Interviewer: The target is an HPt domain-containing protein from Idiomarina.

Target sequence: MNDSNPALIDFEQGLRHCDQQMHTYHAVLQAFCEQYADSVLFDHSAPDQAIIHELHSLKGLSATIGAQPLSTAAATLFHNWTTLDKSKRTNHLVDLQVHINAVIKQVNHYLTQNC

Starting minibinder sequence: SSRRRARRALLKAARYVKTRPDDDEESAREAEELLDYLGRELPGEPEVVSLVRGVRRAPPEERDSFIFGFFRILAFLAEREEEEERRRRRRRRR

Designer: All the structures and binding outcomes here are computational estimates, and none has been measured.

Interviewer: What happens with I73->L in the binder?

Designer: The calculation disfavors it. I73, on the binder's fourth helix, rests against target V28 and L61, and with leucine there is no reliable bound model. Leucine is just as large and hydrophobic but branches farther from the backbone, so shape may matter on this patch.

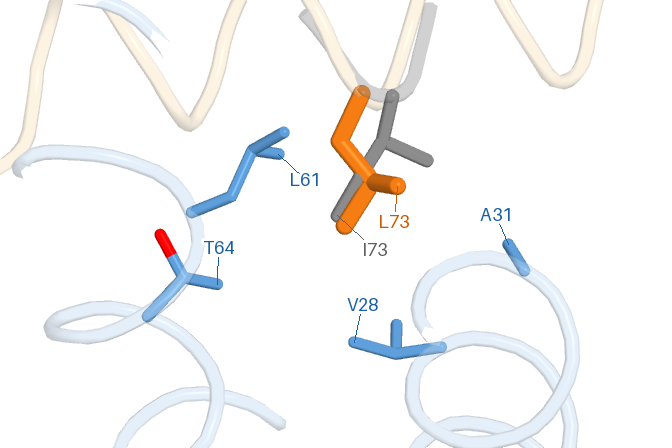
The binder's I73->L is shown near target V28, A31, L61 and T64, with the old side chain gray, the new one orange and target residues blue. These views use one predicted model apiece and draw its polar contacts as dashes; some don't hold up in repeat predictions, and the text doesn't count them.

Interviewer: And L51->E, on the third helix?

Designer: It is predicted to diminish binding sharply. L51 lies against target T24 and V28, whereas the glutamate candidate has no dependable placement on the target. A charge probably pays heavily for giving up water beside these uncharged side chains.

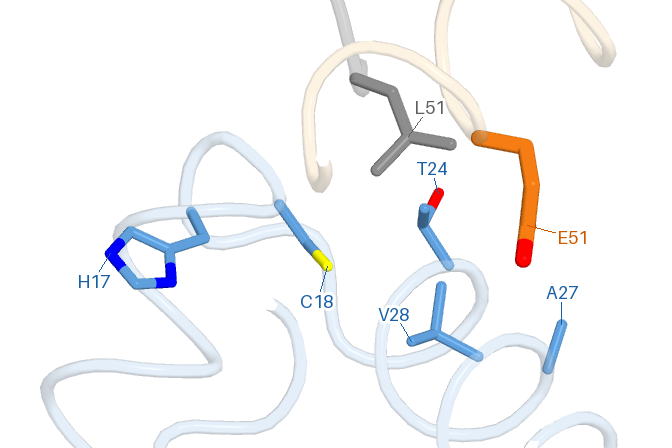
L51->E, laid onto the parent's pose, is shown with target H17, C18, T24, A27 and V28.

Interviewer: What about F66->L, on the fourth helix?

Designer: That is predicted to boost binding. Phenylalanine contacts target H17 and T64, and leucine keeps both while also reaching A63. The smaller, more flexible side chain may settle into this spot better than a flat ring. L66 joins the parent sequence, the best design so far and the base for further mutations.

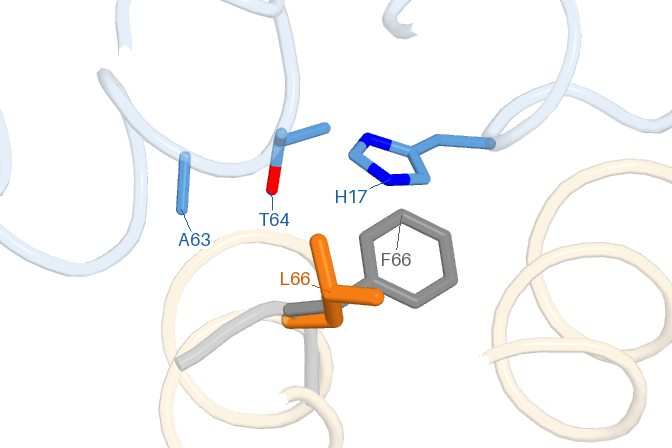
F66->L is shown with target H17, A63 and T64.

Interviewer: Suppose S50->R is combined with L66->F.

Designer: The calculation strongly disfavors the pair. In the parent, binder S50 nestles against target Q21 and T24 and hydrogen-bonds to T24, while L66 meets H17, A63 and T64. The candidate yields no trustworthy complex. Since the starting design docks with F66 and differs from this candidate only at position 50, the long arginine is the likely reason the pose is lost.

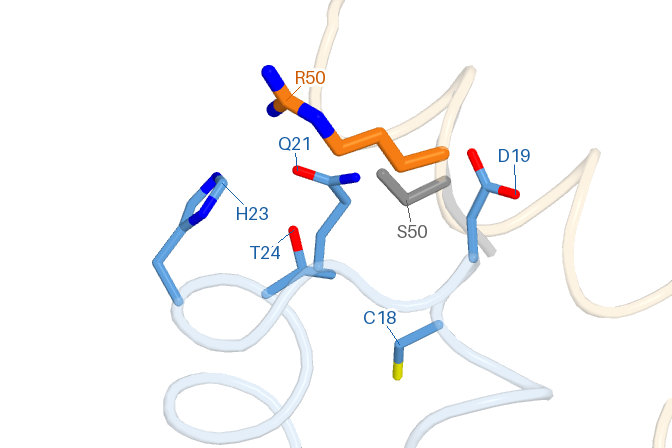
S50->R is shown with target C18, D19, Q21, H23 and T24.

Interviewer: How does F68->D fare on the fourth helix?

Designer: It is favored by the calculation. The phenylalanine lies on target H56 and S57. Aspartate stays against H56, hydrogen-bonds to it and forms a salt bridge with target K59. This polar, positively charged stretch seems better served by a carboxylate than by a hydrophobic ring. The parent sequence now carries D68.

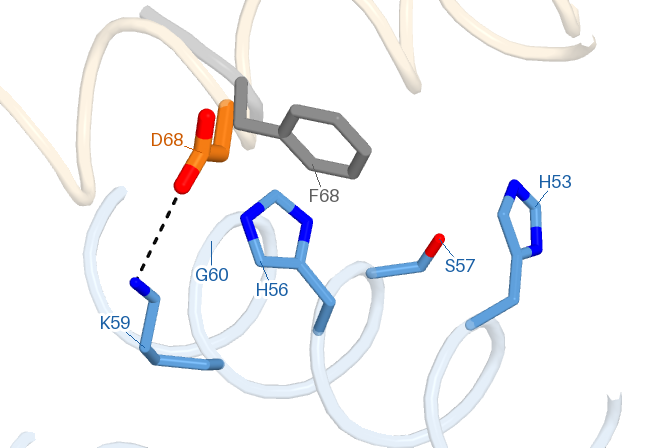
F68->D is shown with target H53, H56, S57, K59 and G60.

Interviewer: What does L51->V do?

Designer: Valine is predicted to diminish binding. It gives up leucine's contacts with target T24 and V28 and only grazes H17. Binder F70 gains contacts with target H17, C18 and T64, but the polar links from binder E62, D68 and R72 to target H17, K59 and Q35, respectively, disappear. Together with the glutamate result, this suggests position 51 needs reach as well as hydrophobicity.

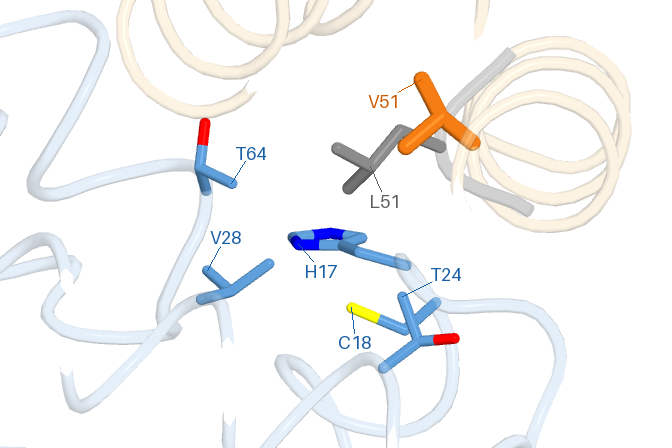
L51->V is shown with target H17, C18, T24, V28 and T64.

Interviewer: And R53->K, on the third helix?

Designer: Predicted binding is essentially unchanged. Arginine touches target D19 and forms a salt bridge with it, while lysine keeps the contact without the bridge. That pairing may contribute little, or a nearby positive charge may suffice. The parent keeps R53.

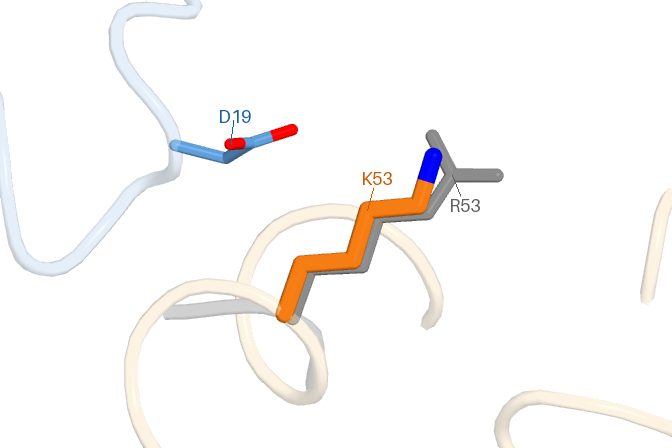
R53->K is shown with target D19.

Interviewer: What comes of S50->R together with S65->L?

Designer: A large drop in binding is predicted. Binder S50 sits against target Q21 and T24, and S65, on the fourth helix, skims K59, G60, A63 and S71. With both replaced, no convincing pose emerges. Arginine at 50 is again a suspect, though the leucine's share cannot be separated.

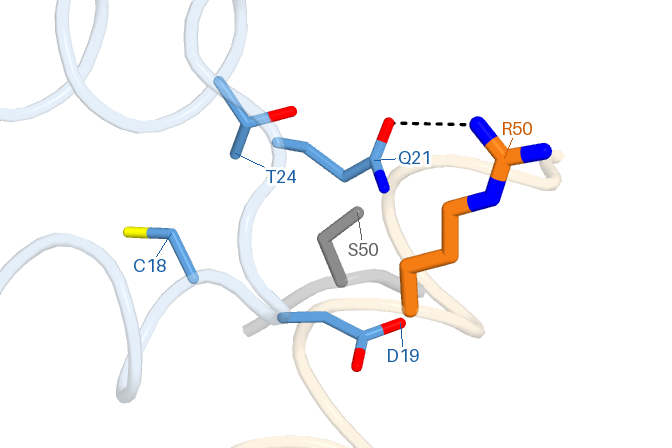
S50->R is shown with target C18, D19, Q21 and T24.

Interviewer: How about L66->Y?

Designer: The calculation disfavors tyrosine. It hydrogen-bonds to target H17 and still touches H17 and A63, but loses leucine's contact with T64. Binder R72 trades its hydrogen bond to target Q35 for one to H53, while binder E62 loses its bond to target H17 and D68 its bridge to K59. Both aromatics trail leucine here, which suggests a ring fits less comfortably.

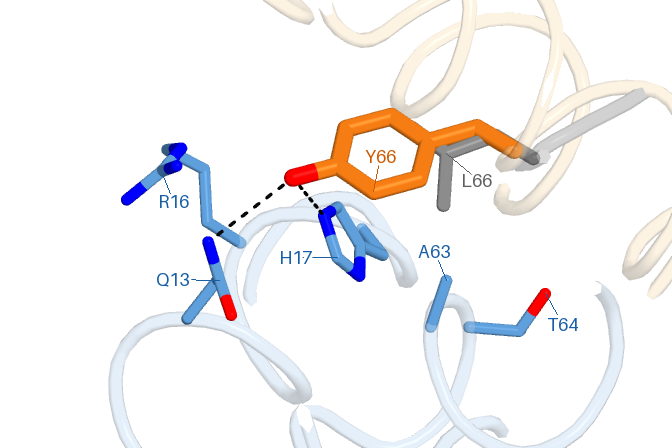
L66->Y is shown with target Q13, R16, H17, A63 and T64.

Interviewer: What if E47->S and F76->Y come together?

Designer: The calculation sees little difference. On the third helix, E47 hydrogen-bonds to target H23 and touches T24, whereas serine both touches and bonds to T24. On the fourth, F76 covers target A31, E34 and Q35, and tyrosine keeps A31 and Q35 while hydrogen-bonding to E34. Both sites may be tolerant, or the effects may cancel. Neither mutation is kept.

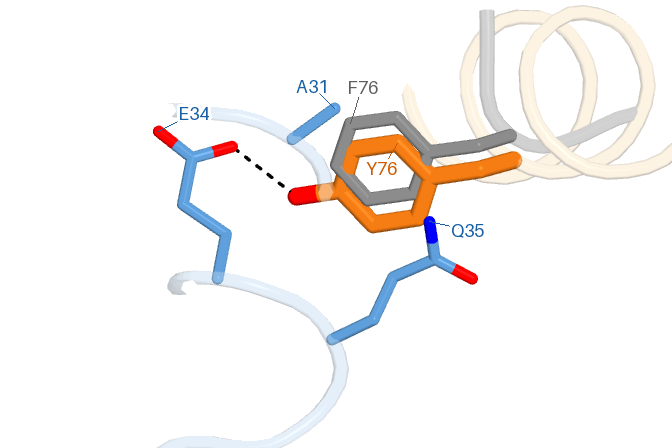
F76->Y is shown with target A31, E34 and Q35.

Interviewer: And F76->M by itself?

Designer: It is about neutral in the calculation. Methionine retains the contact with target Q35 but lets go of A31 and E34, so the ring's broader coverage appears dispensable. F76 stays in the parent.

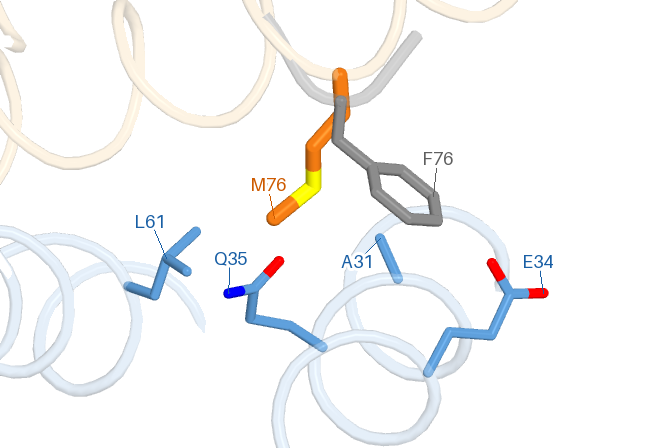
F76->M is shown with target A31, E34, Q35 and L61.

Interviewer: What happens with P43->R and A78->L?

Designer: Together they are predicted to boost binding. Neither position, 43 in a loop or 78 on the fourth helix, has a lasting contact with the target before or after. Elsewhere, binder D23 gains a hydrogen bond to target H79. An effect on the binder's own fold is possible, but the contacts don't establish the cause or which mutation matters. Both enter the parent sequence.

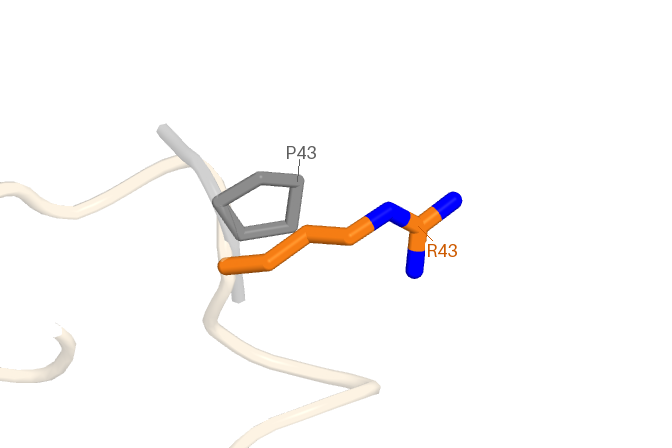
P43->R is shown, with no target residue close enough to be drawn.

Interviewer: How does D23->V do alongside L66->F?

Designer: That combination is heavily disfavored by the calculation. Valine cannot make the hydrogen bond from the binder's loop residue D23 to target H79, and phenylalanine replaces the leucine lying on target H17, A63 and T64. The complex can no longer be modelled with confidence. F66 has already trailed leucine, so the drop cannot be pinned on D23->V alone.

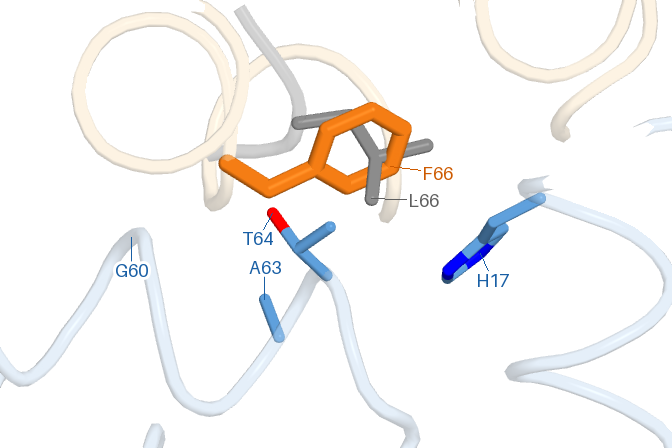
L66->F is shown with target H17, G60, A63 and T64.

Interviewer: What about P21->S with I73->V?

Designer: Predicted binding holds about level. In the binder's loop, P21 brushes target F78, and serine brushes Q49 and I52 as well. V73 keeps isoleucine's contact with target V28 but not L61. Binder D23 shifts its hydrogen bond from target H79 to H56, and binder S50 regains one to T24. Valine branches next to the backbone, as isoleucine does, which may explain why it seems tolerated where leucine is not, although the accompanying mutation clouds the comparison. The parent is unchanged.

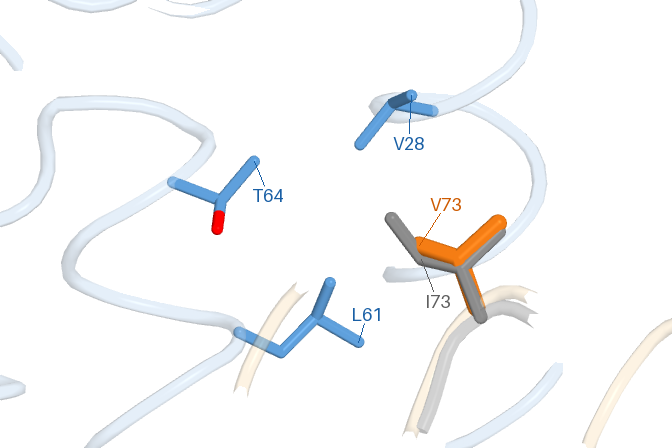
I73->V is shown with target V28, L61 and T64.

Interviewer: And F70->Y, on the fourth helix?

Designer: It is predicted to diminish binding greatly. F70 only just reaches target T64. Tyrosine contacts H17 and T64 and hydrogen-bonds to the H17 backbone, but binder L51 loses target V28, and D68 loses its packing on H56 and its bridge to K59. Accommodating the hydroxyl may push the binder out of position, costing more than the new bond returns.

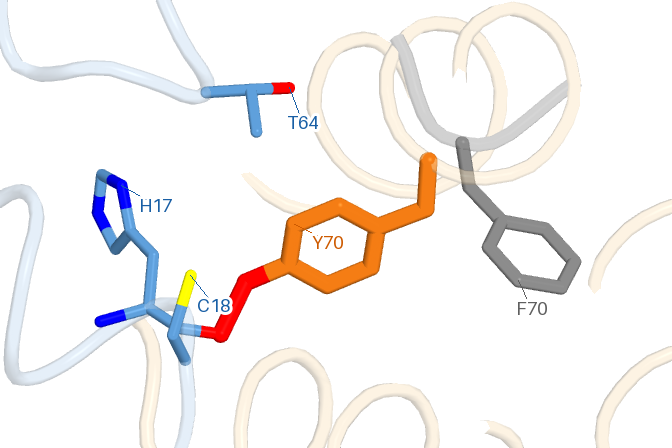
F70->Y is shown with target H17, C18 and T64.

Interviewer: What does R72->L bring?

Designer: There is no appreciable change in predicted binding. Leucine preserves arginine's contacts with target S57 and L61 but drops the hydrogen bond to Q35. On the first helix, binder K18 gains a salt bridge to target E54 and the V17 backbone bonds to target H56, while binder D68 loses H56 and D23 loses H79. These shifts may offset each other, and arginine's charge appears optional. The parent retains R72.

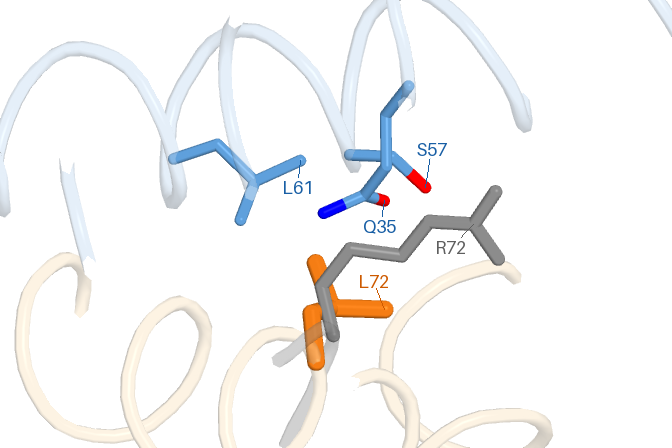
R72->L is shown with target Q35, S57 and L61.

Interviewer: How do S65->D and R92->P fare?

Designer: The calculation favors the pair, and both are kept. Binder S65 merely skims target K59, G60 and A63, whereas aspartate presses against K59 and A63 and takes over the K59 salt bridge from D68. Binder R20 gains hydrogen bonds to target H56 and S57, though L66 loses A63 and R72 loses L61. Position 92, in the binder's tail, makes no persistent target contact with either residue. D65 is the more obvious explanation, but no candidate isolates it.

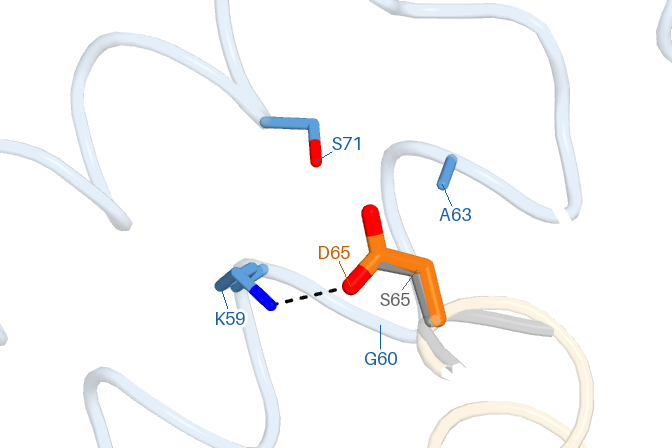
S65->D is shown with target K59, G60, A63 and S71.

Interviewer: Which design comes out best overall?

Designer: The one just described, carrying P43->R, S65->D, F66->L, F68->D, A78->L and R92->P. It is predicted to bind far better than the starting design, with a confidently modelled interface.

Final sequence: SSRRRARRALLKAARYVKTRPDDDEESAREAEELLDYLGRELRGEPEVVSLVRGVRRAPPEERDDLIDGFFRILAFLLEREEEEERRRRRRPRR

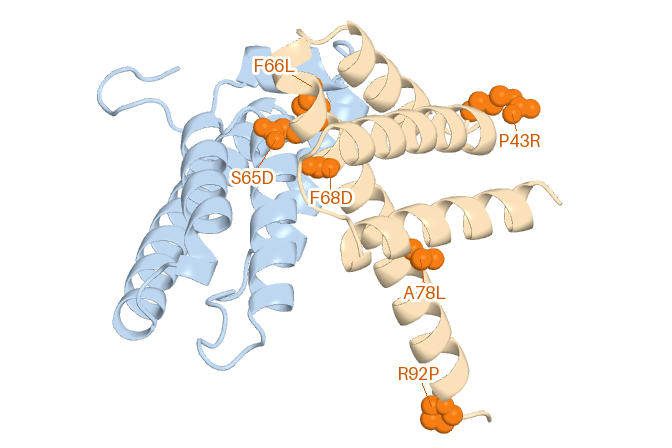
The final complex is shown with the target pale blue, the binder pale orange and the side chains that differ from the start as orange spheres.

Interviewer: So what does this target want from a binder?

Designer: The predictions favor well-fitted hydrophobic side chains from the third and fourth helices: binder L51 on target T24 and V28, I73 on V28 and L61, and L66 on H17 and T64. Beside these, they favor acidic residues facing target H56 and K59, as binder D68 and D65 do, with the clearer evidence for D68. A small serine at binder position 50 appears to suit target Q21 and T24.

Polar contacts complete the modelled interface, with binder R20 meeting target H56 and S57, E62 meeting R16 and H17, R57 meeting D19, and R80 meeting E34, though none of these binder positions is tested by mutation. Binder positions 53, 72 and 76 accept the substitutions tried with little predicted change.

The calculations argue against glutamate or the shorter valine at 51, leucine at 73, aromatic rings at 66, tyrosine at 70 and probably arginine at 50. They favor preserving the overall fit over adding a hydrogen bond that disturbs neighboring contacts.